# Shaping a minibinder against ribosomal protein uS10

The binder covers a surface of Thermus thermophilus uS10, a protein of the small ribosomal subunit, where a helix, a loop and a strand present nonpolar side chains bordered by charged ones.

Target sequence: PKIRIKLRGFDHKTLDASAQKIVEAARRSGAQVSGPIPLPTRVRRFTVIRGPFKHKDSREHFELRTHNRLVDIINPNRKTIEQLMTLDLPTGVEIEIKTVGGGR

Starting design, 82 residues: SQEELEDEAQLKELEAELDEAGEEFKEALEANRGDDDGVINAQIHFFNAHFRRIFRGRPRIRRRLQLYYLRLARRILREFRQ

Here is the predicted structure of the unmutated complex.
Amino acid sequence: PKIRIKLRGFDHKTLDASAQKIVEAARRSGAQVSGPIPLPTRVRRFTVIRGPFKHKDSREHFELRTHNRLVDIINPNRKTIEQLMTLDLPTGVEIEIKTVGGGR
Amino acid sequence: SQEELEDEAQLKELEAELDEAGEEFKEALEANRGDDDGVINAQIHFFNAHFRRIFRGRPRIRRRLQLYYLRLARRILREFRQ
């Protein structure tokens, strides 16, 4: 059996630290860990007009980068999941856990 | 402020949803005593339910909701081990 964890966040340093905490907790429980694997970064771009004068020099460009990481845990046991579900991770990291084989 | 009142109302609503999910988690744990795969599935289900609630919450209440979840999860797991 295998579980797949996808992590998303705007701050790549926080995201990588959280992924490492997950990897360390899973390894301490005796499970095998694959990753963290970087997945493509989603980039959103915005252009706004700044100031009262409407010329091209008053435009600003902003980017919003969403970073993604993938961690697979192979042969998790009850201790593995218990350690993961009680980790105190930053709230800026979005986590999704799926079982391989698709629970319905 | 008006935002603080709305934040408190949402926090209470989400905490109540977590309490309900916690009762379902307890029932699933008891139903699966001796079945490690069943226990693992119950744990994952409860964790994902919590995660969905944090991201529905207003940013100002997310840390409070996370702390509520951690206390609830630790208590349920401790009681199951007894």
């Amino acid at each position: 059996p295998k579980i797949r964890i996808k992590l998303r966040g705007f701050d790549h340093k926080t995201l990588d630290a959280s992924a490492q905490k997950i990897v360390e907790a899973a390894r301490r429980s005796g499970a095998q860990v694959s990753g963290p694997i970087p997945l493509p970064t989603r980039v959103r771009r915005f252009t706004v007009i700044r100031g009262p004068f409407k010329h091209k020099d008053s435009r600003e460009h902003f980017e919003l980068r969403t970073h993604n990481r993938l961690v697979d845990i192979i042969n998790p046991n009850r201790k593995t999941i218990e350690q993961l579900m009680t980790l105190d991770l930053p709230t800026g990291v979005e986590i999704e856990i799926k079982t391989v084989g698709g629970g319905r | 402020s008006q935002e603080e009142l709305e934040d408190e109302a949402q926090l209470k609503e989400l905490e109540a949803e977590l309490d309900e999910a916690g009762e379902e988690f307890k029932e699933a744990l008891e139903a699966n005593r001796g079945d490690d795969d069943g226990v693992i599935n119950a744990q994952i289900h409860f964790f994902n339910a919590h995660f969905r609630r944090i991201f529905r919450g207003r940013p100002r209440i997310r840390r409070r909701l996370q702390l509520y979840y951690l206390r609830l999860a630790r208590r349920i797991l401790r009681e199951f081990r007894q």

Binder helix 2 lies against target I81, M85, I95 and I97, while helix 3 follows the target from E82 to T91. All structures and changes in binding here are computed, not measured. Each round makes a substitution in the working design, the best binder so far.

## Round 1: A16G

What is the predicted net effect of A16G on binding?

Result: Essentially none. Neither residue contacts the target from this helix 1 site. Binder I44 gains target I3, while binder F47 loses target I95 and binder N48 loses its hydrogen bond. Alanine stays.

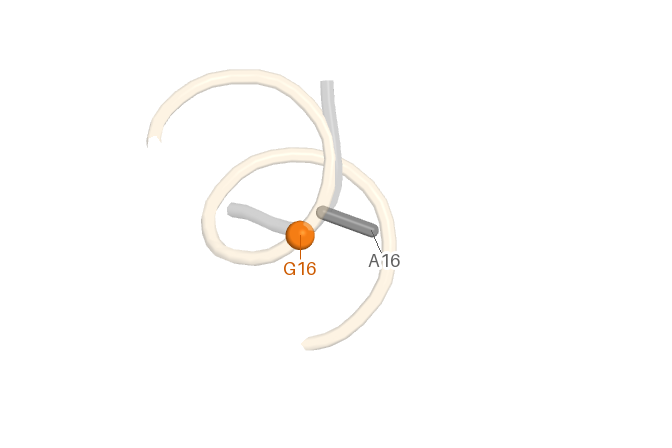
A16G, with no target residue near enough to draw; close-ups show old side chains gray, new ones orange and target residues blue. Only one of the repeated predictions is pictured each time, with dashes for its possible hydrogen bonds; the text counts only contacts that most of the models share.

## Round 2: I40F

What is I40F likely to do to binding?

Result: Probably diminish it, by prediction. On helix 2, isoleucine rests against target N77, R78 and I81. Phenylalanine keeps I81 but otherwise meets I3 and P76. Binder D37 gains the target's tail, while binder D36, F51 and L77 lose packing, suggesting that the ring shifts the fit. Isoleucine stays.

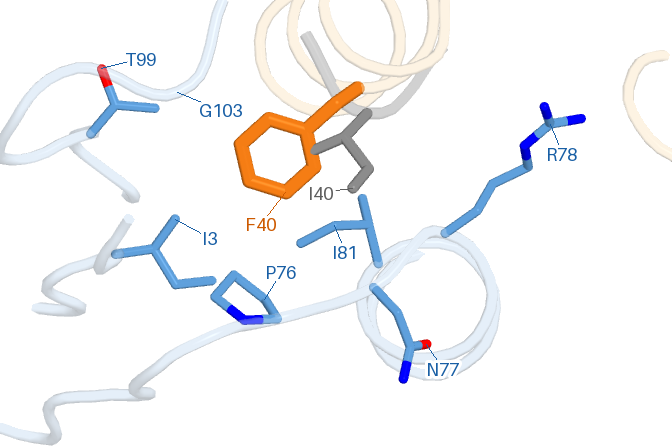
I40F with target I3, P76, N77, R78 and I81.

## Round 3: F55W

Is F55W enhancing, neutral or detrimental for modelled affinity?

Result: Neutral. Phenylalanine on helix 2 touches target V93 and E94, whereas tryptophan touches only E94. The larger ring seems to add nothing and is not kept.

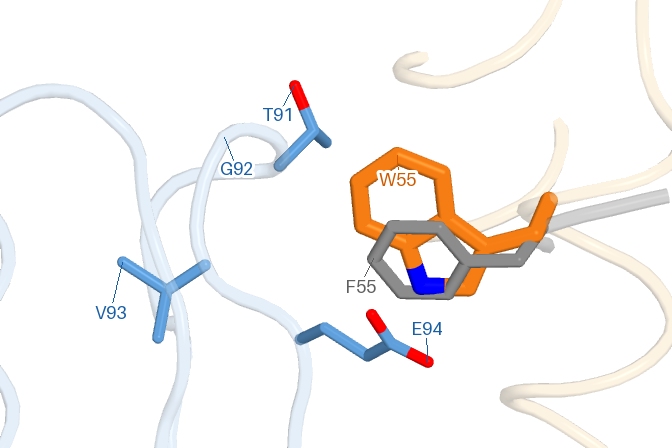
F55W with target T91, G92, V93 and E94.

## Round 4: H50G

Would you expect H50G to be a gain or a loss for binding?

Result: A predicted gain. Neither residue at this helix 2 site holds a target contact, so the contacts leave the improvement unexplained. H50G enters the working design.

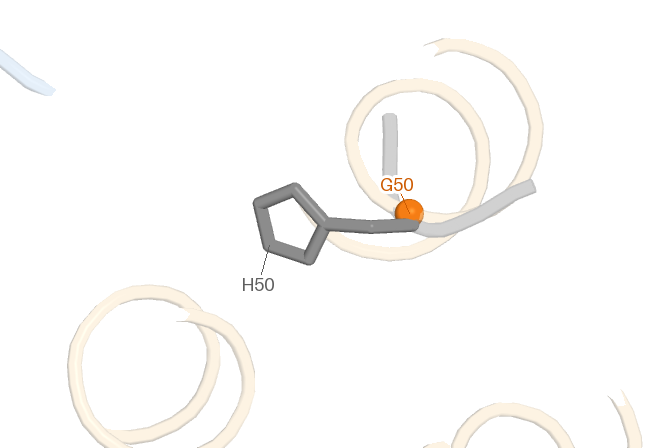
H50G, with no target residue in drawing range.

## Round 5: V39W

What net effect is V39W computed to have on binding?

Result: No net effect. Both side chains lean from helix 2 onto target R78. That arginine gains hydrogen bonds with binder R33 and Q43 but loses packing with binder D36, among shifts that may cancel out. Valine stays.

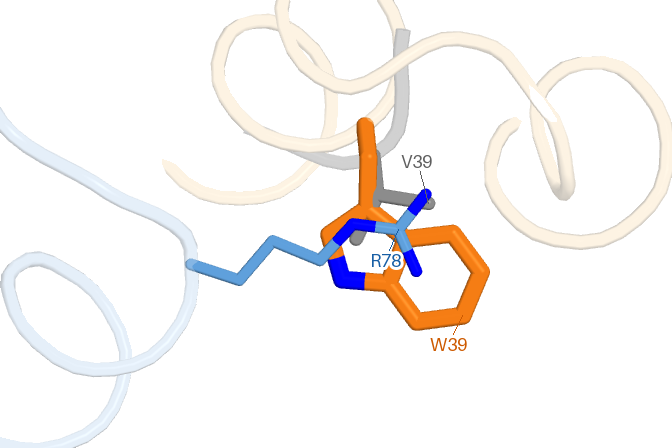
V39W with target R78.

## Round 6: F51Q

What is F51Q likely to do to binding?

Result: Enhance it slightly, the model predicts. Phenylalanine on helix 2 sits against target I95, which glutamine only grazes. A polar side chain may better suit the strand's exposed backbone. F51Q is carried forward.

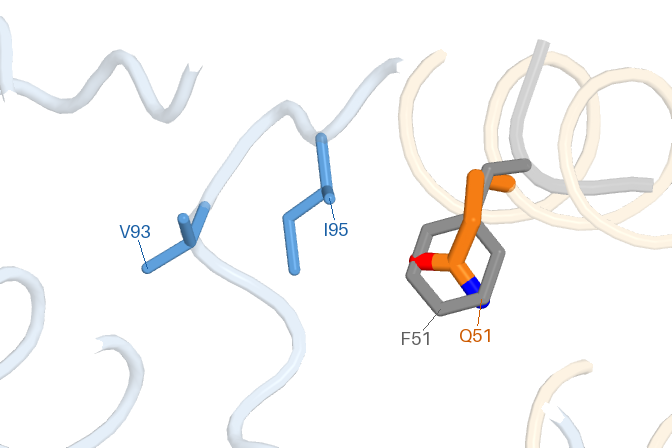
F51Q with target V93 and I95.

## Round 7: K12E

How would you classify the effect of K12E on predicted affinity?

Result: Neutral. The charge reverses on helix 1, away from the interface. Binder R63 picks up target T91 without evident benefit, and lysine stays.

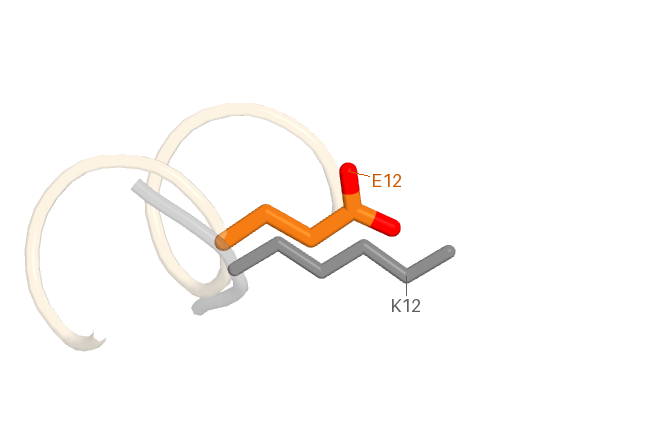
K12E, with no target residue nearby.

## Round 8: D37E

Is D37E a gain or a loss for binding, in your view?

Result: Seemingly a wash in the model. Neither acid on helix 2 engages the target steadily, which may be why length matters little. Aspartate stays.

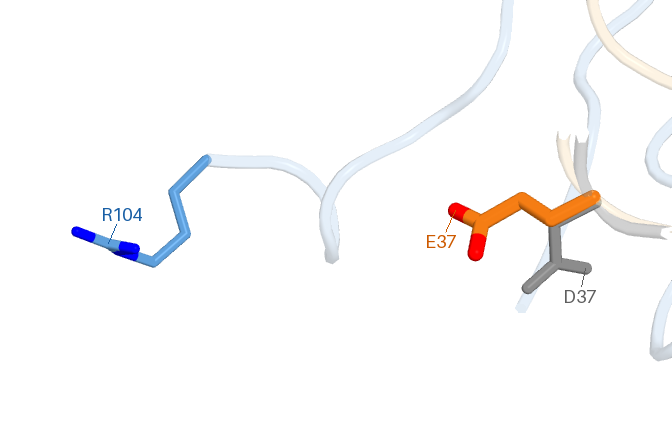
D37E with target R104.

## Round 9: D36E

What is the net effect on binding when the working design takes D36E?

Result: None is predicted. Aspartate on helix 2 forms a salt bridge with target R78. Glutamate keeps the packing but loses the bridge, suggesting that this charge pair contributes little. Aspartate stays.

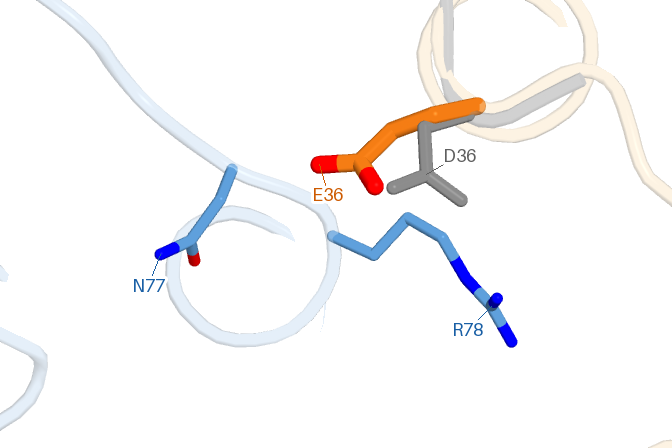
D36E with target N77 and R78.

## Round 10: N41Q

What is N41Q expected to do to binding?

Result: Likely nothing. Either amide on helix 2 merely brushes target T99. Binder Q51 gains a hydrogen bond to the target I95 backbone, and binder F55 and R63 reach target T91, without a computed advantage. Asparagine stays.

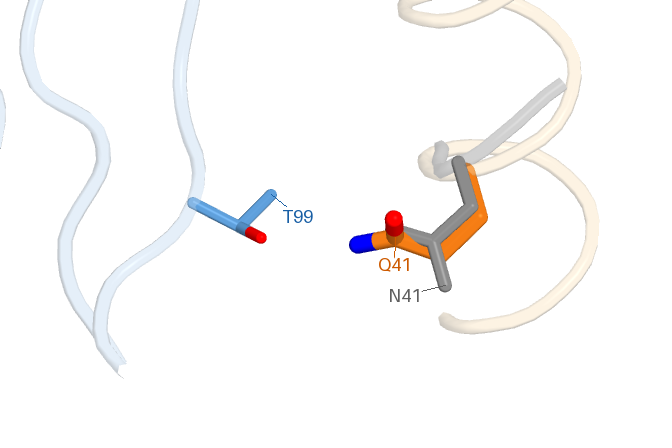
N41Q with target T99.

## Round 11: G57A

Is G57A enhancing, neutral or detrimental for computed affinity?

Result: Neutral. This loop position stays off the target. Packing lapses between binder I44 and target I81, and between binder F46 and target M85, at no apparent cost. Glycine stays.

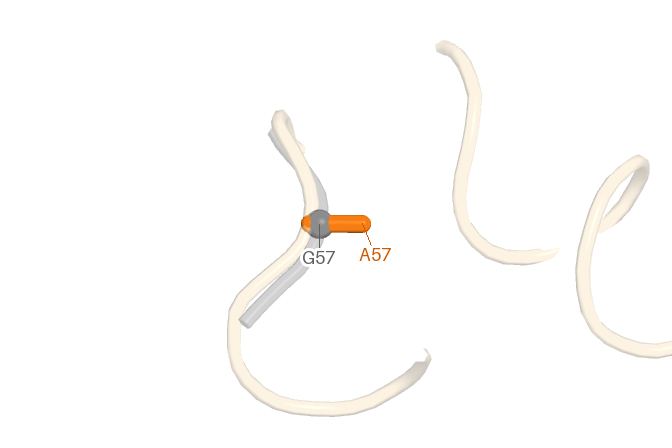
G57A, with no target residue close enough to show.

## Round 12: Q43M

Would you call Q43M a gain or a loss for binding?

Result: Neither, as modelled. Glutamine on helix 2 already covers target I81 and M85. Methionine adds target E82, a charged partner that may offer a nonpolar chain little. Glutamine stays.

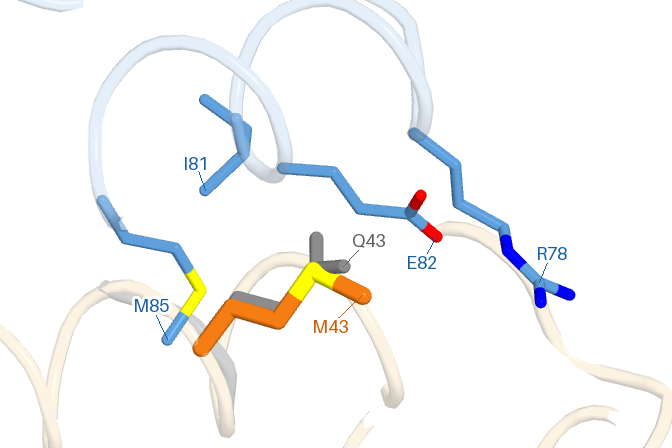
Q43M with target R78, I81, E82 and M85.

## Round 13: F46V

What net change in binding is predicted for F46V?

Result: No appreciable change. Shrinking this helix 2 side chain leaves only a glancing contact with target M85. Binder F25, Q43, F47 and L77 still surround that methionine, perhaps making the ring dispensable. The substitution is not kept.

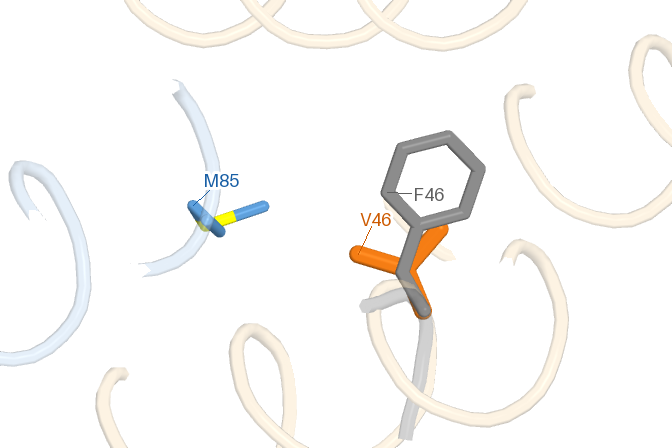
F46V with target M85.

## Round 14: R53I

What is R53I likely to do to binding?

Result: A slight enhancement is predicted. Neither residue on helix 2 holds a target contact. Binder Q51 now hydrogen bonds to the target I95 backbone, and binder F55 and R63 meet target T91. The same contacts accompany the neutral N41Q, so they cannot alone explain the gain. R53I joins the working design.

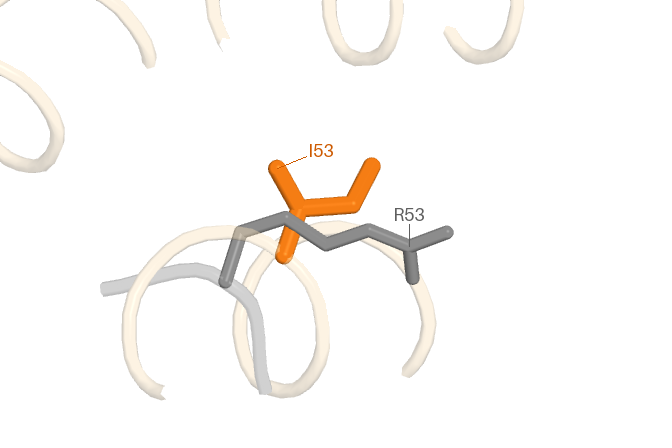
R53I, with no target residue in range.

## Round 15: R62Y

How would you classify the effect of R62Y on modelled affinity?

Result: Detrimental. Tyrosine on helix 3 touches target T91 as arginine does, but the contacts gained in round 14 disappear. A flexible, positive side chain may suit this target loop better than a rigid ring. Arginine stays.

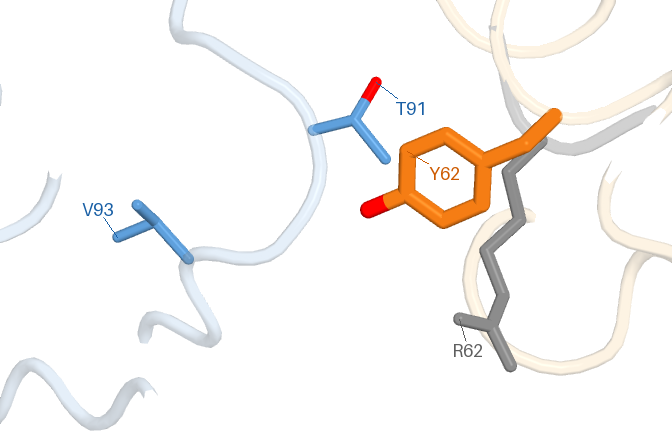
R62Y with target T91 and V93.

## Round 16: N48F

Would you judge N48F a gain or a loss for binding?

Result: A large predicted loss. Asparagine on helix 2 hydrogen bonds to the target I97 backbone. The phenyl ring cannot, and lies on target E96 instead. Binder F47 gains target L84, but binder I40, I44 and F47 lose target I81, I97 and I95, respectively. Since A16G loses the same hydrogen bond harmlessly, the wider disturbance of packing probably contributes. Asparagine stays.

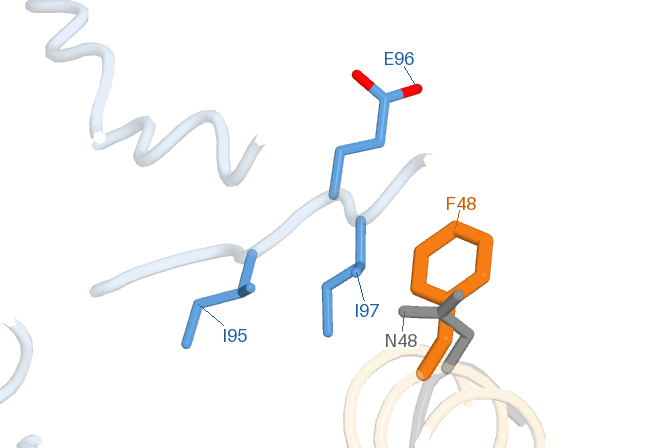
N48F with target I95, E96 and I97.

## The final design: H50G/F51Q/R53I

The best design is predicted to bind far better than the start, and its interface is modelled with confidence.

Final sequence: SQEELEDEAQLKELEAELDEAGEEFKEALEANRGDDDGVINAQIHFFNAGQRIIFRGRPRIRRRLQLYYLRLARRILREFRQ

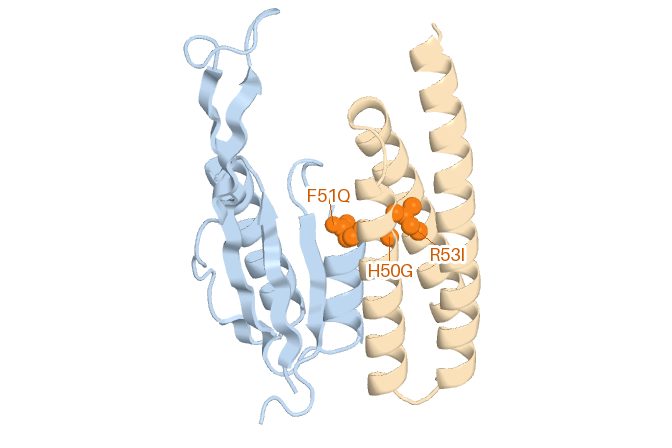
The final complex, with the target pale blue, the binder pale orange and H50G/F51Q/R53I marked by orange spheres.

## What this target wants

The predictions favor nonpolar binder residues I40, I44 and F47 over the patch formed by target I81, M85, I95 and I97, with amides at binder 48 and 51 meeting the strand's backbone. On helix 3, binder R62, R63 and Q66 gather around target T91, while binder Y69 and R74 hydrogen bond to the target backbone. Binder R63 and R81 pair with target D88 and E82, though these salt bridges go untested.

Away from direct contact, the predictions favor glycine at binder 50 and, slightly, isoleucine at 53, for unclear reasons. Extra bulk at 39 or 55 earns nothing. The changes to avoid are the aromatic replacements: phenylalanine at 48 above all, tyrosine at 62 and probably phenylalanine at 40.